# Fitting a nanobody to a secondary thiamine-phosphate synthase

How can one binder satisfy acidic side chains, exposed backbone and a greasy patch of leucine and proline? Polar groups need new partners when they give up water, while nonpolar ones need a close fit. This site, on a secondary thiamine-phosphate synthase enzyme from Bacillales, poses both problems.

Target sequence: MASAYTDIQHGLLDITGLVEKDVEQANVNSGIGCVYCPHTTAAITVYSGIDPLGPLDFNDTLKILVPTRADFHHQCDPPSDAAGHIKSSLNGPSMTFIIEDGKLVLGSSQNIYFFEFDGPRDRQFYIQIAGV

Starting nanobody: QVQLQESGGGLVQAGGSLRLSCAASGITLSDFSMAWYRQTPGKQRERIAIIYRGGSIRYVDSVKGRFTISRDDAKNTMYLQMNSLIPEDTAVYYCNLNRLSTSSFLNFWGRGTQVTVSS

In silico complex, binder last:
Amino acid sequence: MASAYTDIQHGLLDITGLVEKDVEQANVNSGIGCVYCPHTTAAITVYSGIDPLGPLDFNDTLKILVPTRADFHHQCDPPSDAAGHIKSSLNGPSMTFIIEDGKLVLGSSQNIYFFEFDGPRDRQFYIQIAGV
Amino acid sequence: QVQLQESGGGLVQAGGSLRLSCAASGITLSDFSMAWYRQTPGKQRERIAIIYRGGSIRYVDSVKGRFTISRDDAKNTMYLQMNSLIPEDTAVYYCNLNRLSTSSFLNFWGRGTQVTVSS
């Protein structure tokens, strides 16, 4: 279990280095793993990291696609929570990854992000690895 | 005022070595992801090596085993050791510091240093 502090309401945290470290420490030559976000107002996503601020385009666009509204059916929490649920479901709670030769398999453009939709919060996420 | 100064570029024969340096002022390197990029005329900038926050390192396949990224926290300087150079390595090399977190959107580039590898 890993922790991340998200210090703004809506944004991404680059967790690629954390996943790489866990894969190194697992000492698994060949296998699979999963990064899992157990929160309904956050997600795990893979995006291009070639331009380091490029993921902000996704962040900005998602706010436009799923604006905070007062008229959601979800009324027992503030509207930003309901908007966060939709964004979390659209992105997904996890990513699956491959391990080869003791290393995380990523394309040269891929980074792994924890995506916060309703922060600031102390968040937990899981990195689970299984050898083959 | 964040400033990045690259040095160590130049002309080198194929098979030779160069060490690029990126000296940072106005920030602490260990707070950032640190990368080297290169660009040839008419092509997109390519990220060739990175040290993520937390210390994990990745390279693109074309430089694996030949290039080594490192940092010296005491000197606040990042390095790229380039060995077994080939003419295809000819490019302008840029250092980059970035941090994308929920409250911090920082992206700093150096001015670039030319590396020319002659056959």
């Amino acid at each position: 279990m890993a922790s991340a502090y998200t210090d703004i309401q809506h944004g991404l945290l680059d967790i690629t280095g954390l996943v790489e470290k866990d894969v190194e420490q697992a000492n698994v030559n060949s296998g699979i793993g999963c990064v899992y976000c157990p929160h309904t107002t956050a997600a795990i996503t893979v995006y291009s990291g070639i331009d380091p601020l490029g993921p902000l385009d996704f962040n900005d666009t998602l706010k436009i696609l799923v604006p905070t509204r007062a008229d959601f059916h979800h009324q027992c929490d503030p509207p930003s929570d309901a908007a966060g649920h939709i964004k979390s479901s659209l992105n997904g709670p996890s990513m699956t990854f491959i391990i080869e030769d003791g290393k995380l398999v990523l394309g040269s453009s891929q980074n792994i992000y924890f995506f916060e939709f309703d922060g600031p919060r102390d968040r937990q996420f899981y990195i689970q690895i299984a050898g083959v | 005022q964040v400033q990045l100064q690259e040095s160590g570029g130049g002309l080198v024969q194929a098979g030779g070595s160069l060490r690029l340096s990126c000296a940072a002022s106005g920030i602490t390197l260990s707070d950032f992801s640190m990368a080297w990029y290169r660009q040839t005329p008419g092509k997109q900038r390519e990220r060739i090596a990175i040290i993520y926050r937390g210390g994990s390192i990745r390279y693109v396949d074309s430089v694996k085993g030949r290039f080594t990224i490192s940092r010296d926290d005491a000197k606040n300087t990042m390095y790229l050791q380039m060995n077994s150079l080939i003419p295809e390595d000819t490019a302008v090399y840029y250092c980059n510091l970035n941090r994308l977190s929920t409250s911090s959107f920082l992206n700093f580039w150096g001015r670039g240093t030319q590396v020319t590898v002659s056959s």

All structures here are computed, and each effect comes from a model's assessment of the interface, not a measurement. Numbering runs sequentially along each chain, without an antibody scheme. Every substitution is made in the binder, starting from the best design so far, called the reference.

Initially, the binder's CDR2 loop meets the target helix around Glu20, while CDR3 reaches target Asp7 and the patch from Pro52 to Leu56. The binder's framework residues Tyr37 and Arg47 hydrogen-bond to the target backbone.

## The periphery and the loop contacts

Which direction does binding move with F32Y, M34S, I57T and S104E?

Prediction: Sharply downward. None of the original residues steadily touches the target, and the variant cannot be placed reliably, so contacts do not explain the loss.

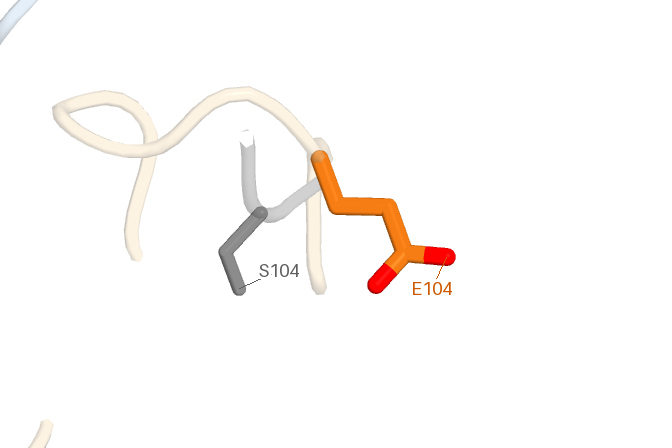
S104E on the reference pose, with the old side chain gray and the new orange; target residues, blue elsewhere, are too distant to draw. In every panel, a dashed line is a polar contact in that particular model; a bond that most other predictions lack is treated as absent in the text.

What is the effect of S101G and N107K on binding?

Prediction: Strongly negative. Binder Ser101 grazes target Leu12 and Leu13, and binder Asn107 rests against target Pro52 and Leu53. The variant's contacts are uncertain, but glycine may loosen the loop, and lysine may bring charge to a nonpolar patch.

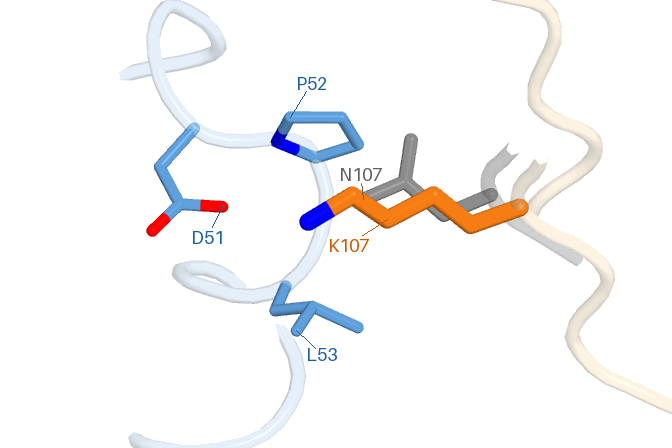
N107K with target Asp51, Pro52 and Leu53.

At a best estimate, does pairing Y52T with R53K strengthen, weaken or preserve binding?

Prediction: Weakens it greatly. Binder Tyr52 covers target Thr16 and Gly17, while binder Arg53 has no steady partner. No dependable arrangement emerges; threonine may be too small to replace the ring.

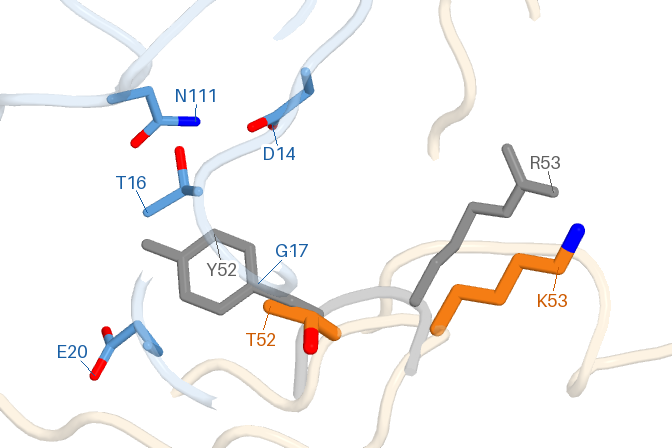
Y52T and R53K on the reference pose, with target Thr16, Gly17 and Glu20.

How does the variant with N96L and T102R bind compared with the reference?

Prediction: Far more weakly. Binder Asn96 only brushes target Pro52, but binder Thr102 nestles against target Thr6, Ile8 and Gly11 and hydrogen-bonds to Asp7. Arginine may overfill that niche, though its position is unresolved.

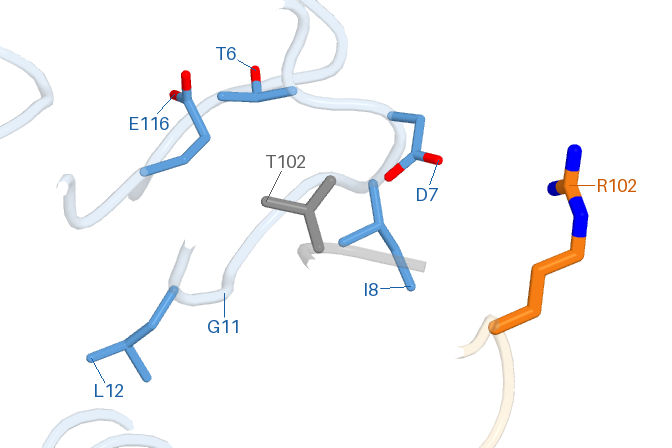
T102R on the reference pose, with target Thr6, Asp7 and Ile8.

In what direction, if any, would R53K, N98E and S101N move binding?

Prediction: Steeply downward. Of these binder residues, only Asn98 has a substantial contact, with target Pro52. The variant's placement is unclear, but burying a glutamate against proline could be costly.

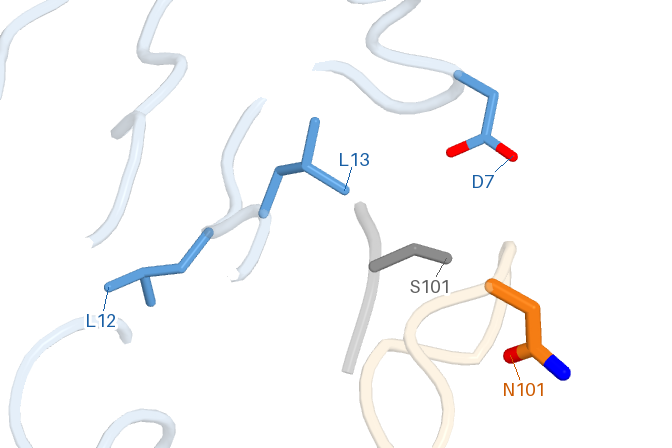
S101N on the reference pose, with target Asp7, Leu12 and Leu13.

## Around target Glu20 and Asp7

Which way does binding move with R58M, N96S and S103F?

Prediction: Far downward. Binder Arg58 forms a salt bridge with target Glu20 and hydrogen-bonds to the target backbone at Leu104 and Leu106. Binder Ser103 hydrogen-bonds to target Asp7. Methionine and phenylalanine side chains cannot replace those bonds, which may explain why no clear docking emerges.

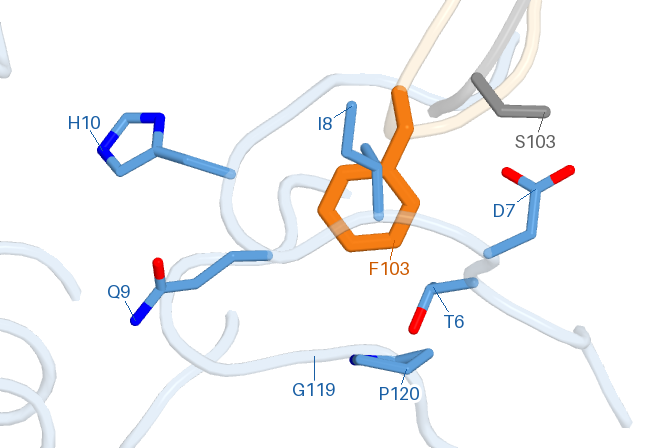
S103F on the reference pose, with target Asp7, Ile8 and Gln9.

What effect do S56R, R58Y, L100T and S103A have on binding?

Prediction: Very negative. The new contacts are unknown, but the binder gives up its Arg58 salt bridge and Ser103 hydroxyl. Threonine also offers less nonpolar surface than binder Leu100, which lies against target Pro55 and Leu56.

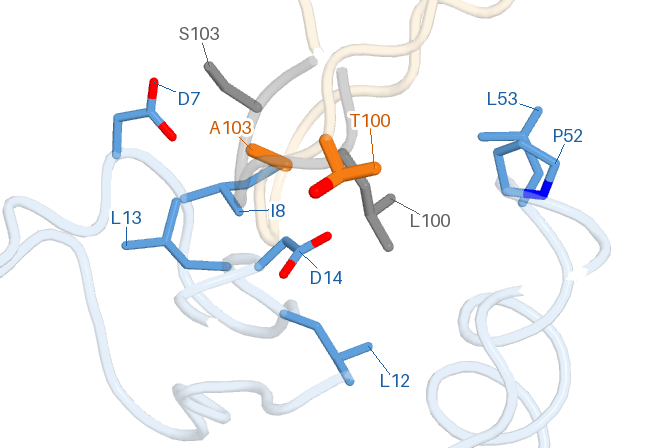
L100T and S103A on the reference pose, with target Asp7, Asp14 and Pro52.

Is the combination S56R, N96R, S101D and S103D likely to strengthen, weaken or preserve binding?

Prediction: Weakens it substantially. Binder Ser56 touches target Glu20, so arginine there looks complementary, yet the variant finds no convincing fit. One possible cause is repulsion between binder Asp103 and target Asp7, formerly serine's hydrogen-bond partner.

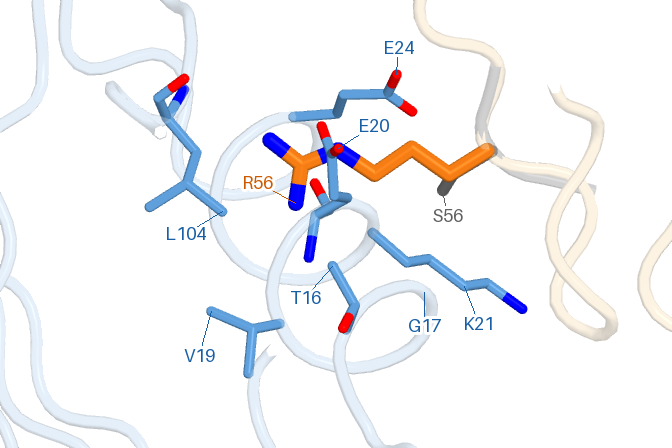
S56R on the reference pose, with target Glu20, Lys21 and Glu24.

## CDR3 and the surface around target Leu56

How does binding with R58A, T102Y, F105I and N107W compare with the reference?

Prediction: It is much weaker. Alanine removes the salt bridge, isoleucine replaces the ring lying on target Leu56, and large aromatics replace compact binder Thr102 and Asn107. Without a trustworthy structure, lost bonds and crowding both remain plausible.

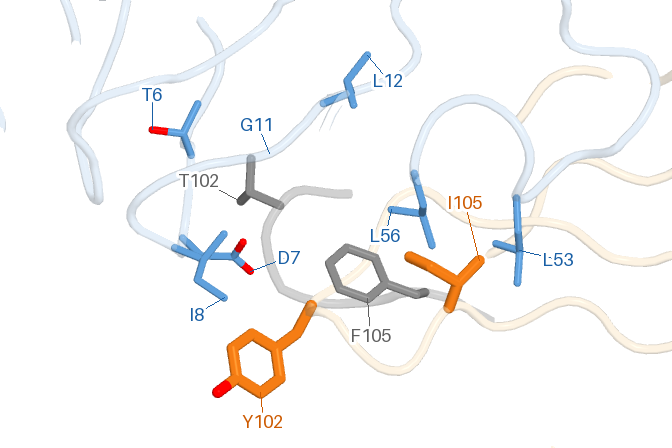
T102Y and F105I on the reference pose, with target Asp7, Leu12 and Leu56.

In what direction, if any, do S56T, R99M, L100I and F105Y shift binding?

Prediction: Strongly upward. Binder Ile100 trades leucine's contacts with target Pro55 and Leu56 for Asp14, Pro52 and Tyr113, and forms a backbone-to-backbone hydrogen bond with Asp14. Isoleucine's branching near the main chain may favor that strand-like pairing. Binder Tyr105 still touches target Leu56 and adds a hydrogen bond to the Leu12 backbone, plausibly through its new hydroxyl.

Binder Thr56 reaches target Lys21 as well as Glu20, binder Met99 makes no steady contact, and binder Thr102 leaves target Gly11. No substitution can be credited alone, and all four enter the reference.

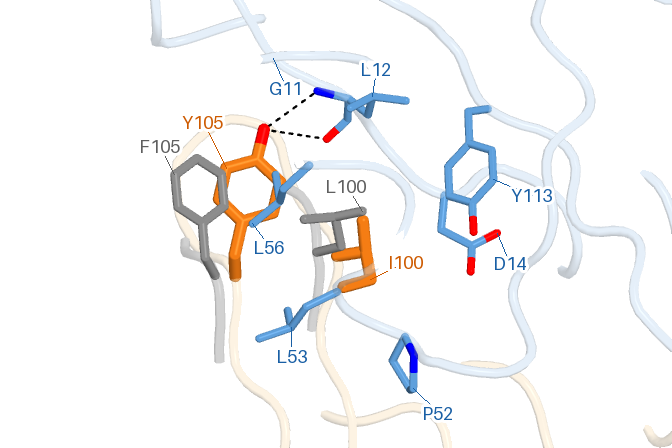
L100I and F105Y with target Leu12, Asp14, Leu56 and Tyr113.

Which direction does binding take with Y52L, R58N, I100V and Y105Q?

Prediction: Sharply downward. The binder loses its rings against target Gly17 and Leu56 and its charge partner for Glu20, while valine trims the side chain beside target Asp14. No reliable replacement contacts appear.

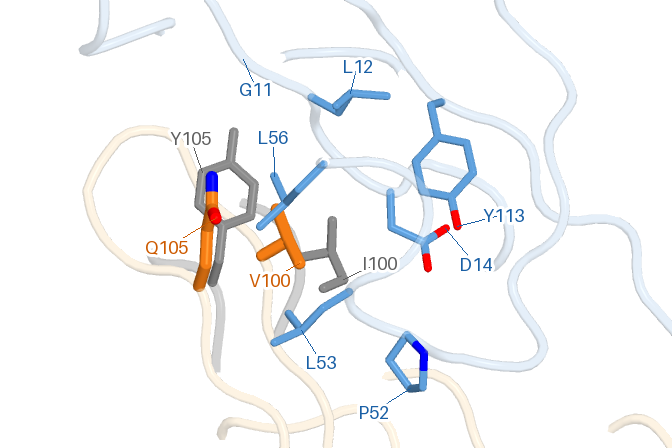
I100V and Y105Q on the reference pose, with target Leu12, Asp14 and Leu56.

## CDR2 and the helix around target Gly17

What is the effect of Y52W and G54T on binding?

Prediction: Positive. Binder Trp52 keeps tyrosine's contacts with target Thr16, Gly17 and Glu20, reaches Asn111 and hydrogen-bonds to Glu20. Where glycine only skims target Lys21, binder Thr54 sits against target Gly17, Leu18 and Lys21 and hydrogen-bonds to the Gly17 backbone. Lacking a side chain, Gly17 probably leaves room for both larger residues. Both are carried forward.

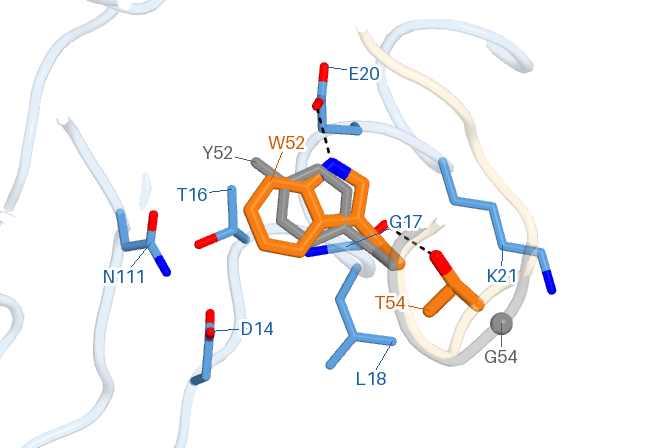
Y52W and G54T with target Gly17, Glu20, Lys21 and Asn111.

Would combining M34V, R53D and S104G strengthen, weaken or preserve binding?

Prediction: Strengthens, by this estimate. Binder Asp53 gains only glancing contact with target Asp14 and Gly17, and the other two positions still lack steady partners. Binder Thr102 even loses its hydrogen bonds to target Asp7, and binder Thr56 leaves target Lys21. The contacts do not account for the gain, but all three substitutions join the reference.

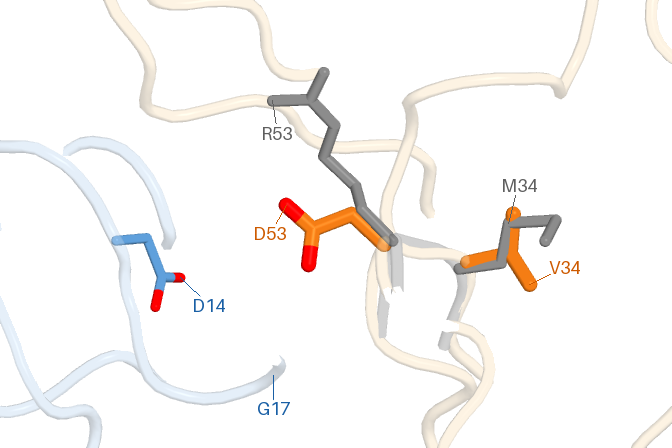
R53D and M34V with target Asp14 and Gly17.

How does the variant with W52Y, T54A and I100L bind relative to the reference?

Prediction: Far more weakly. Smaller residues replace binder Trp52 and Thr54, probably covering less of the target helix, and leucine may disturb the backbone pairing with target Asp14. The resulting geometry is uncertain.

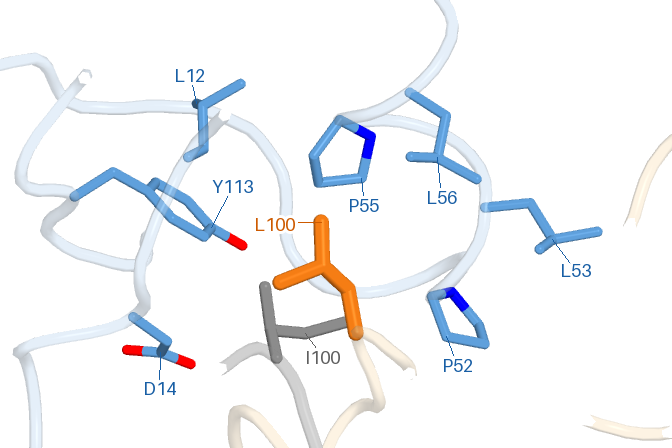
I100L with target Asp14, Pro52 and Tyr113.

## Across CDR2 and CDR3

Where, if anywhere, would W52Q, D53N, Y105F and N107W move binding?

Prediction: A long way downward. Glutamine removes the broad ring on the target helix, phenylalanine lacks a hydroxyl to offer target Leu12, and tryptophan may crowd target Pro52 and Leu53. No settled arrangement distinguishes these explanations.

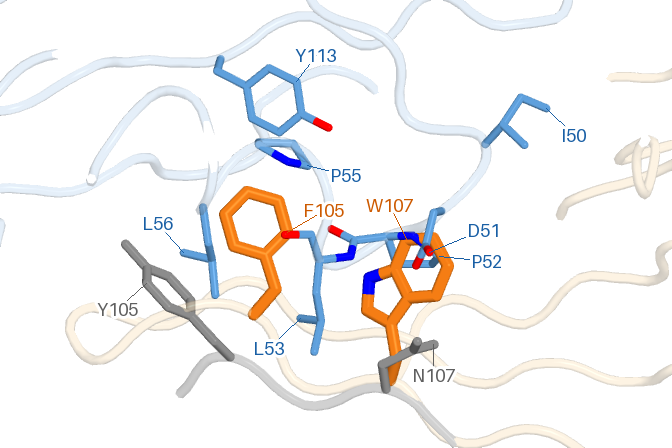
Y105F and N107W on the reference pose, with target Pro52, Leu53 and Leu56.

Which way does binding go with T54V, R58Q and N98D?

Prediction: Steeply downward. The binder docks differently: its Val54 meets target Ala4, Tyr5 and Asp122, and its Gln58 just grazes target Met1. Binder Asp98 leaves target Pro52 for Leu18 and a salt bridge with Lys21. That pairing apparently cannot repay the lost bonds to target Gly17, Glu20 and Leu104.

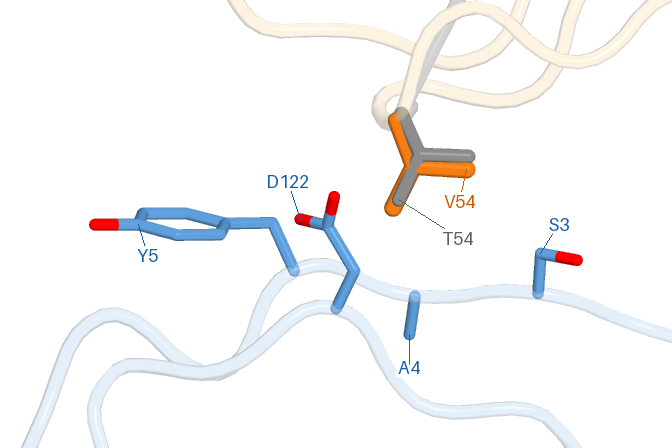
T54V with target Ala4, Tyr5 and Asp122, the old binder laid onto the new pose.

What is the effect on binding of T54S, S101D and T102Y?

Prediction: Heavily negative. Serine keeps the hydroxyl of binder Thr54 but drops a methyl that may help it fit the helix. Aspartate brings charge near target Leu13, and tyrosine may be too bulky where binder Thr102 meets target Thr6, Asp7 and Leu13. The new contacts remain unresolved.

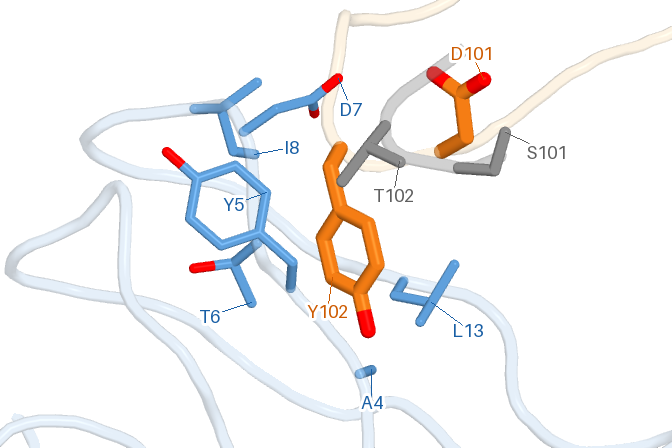
T102Y and S101D with target Thr6, Asp7 and Leu13.

At a best estimate, does combining W52Y, D53R, T54G and I100L strengthen, weaken or preserve binding?

Prediction: Weakens it greatly. All four restore starting residues, and the variant has no dependable placement. It presumably surrenders the fuller cover around target Gly17 and the backbone bond to target Asp14.

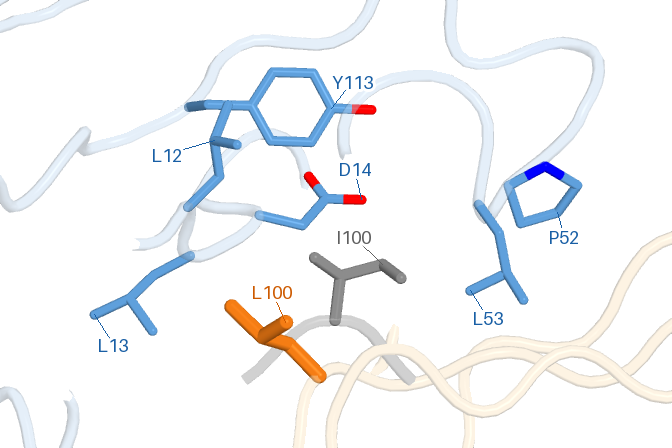
I100L on the reference pose, with target Leu12, Asp14 and Tyr113.

## The whole interface

The best design carries M34V, Y52W, R53D, G54T, S56T, R99M, L100I, S104G and F105Y. Its interface is confidently modelled, and its predicted binding is far better than the starting nanobody's.

Final sequence: QVQLQESGGGLVQAGGSLRLSCAASGITLSDFSVAWYRQTPGKQRERIAIIWDTGTIRYVDSVKGRFTISRDDAKNTMYLQMNSLIPEDTAVYYCNLNMISTSGYLNFWGRGTQVTVSS

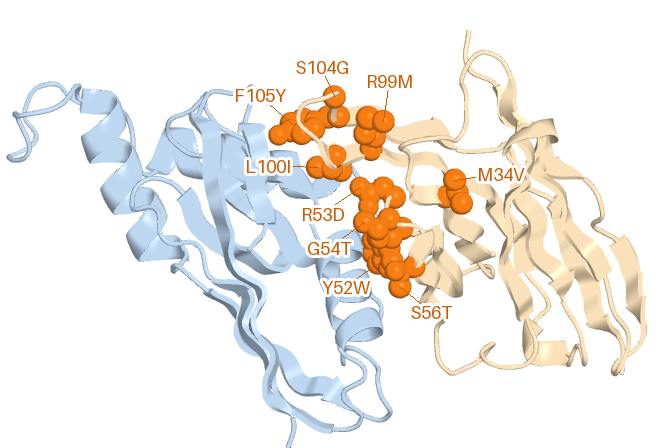
The final complex, with the target pale blue, the binder pale orange and side chains that differ from the start as orange spheres.

What does this target want from a binder? In CDR2, the predictions favor a broad aromatic at 52 and threonines at 54 and 56 against the target helix, with arginine at 58 pairing with target Glu20. In CDR3, they favor isoleucine at 100 beside target Asp14, a hydroxyl-bearing ring at 105 between target Leu12 and Leu56, and compact, neutral residues at 98, 102 and 107. Framework Tyr37 and Arg47 keep hydrogen bonds to the target backbone, though no variant tests them.

The predictions disfavor variants that remove binder Arg58, shrink position 52, enlarge 102 or 107, or place charge by target Pro52. Because the substitutions always come in groups, each preference at a single position remains an inference.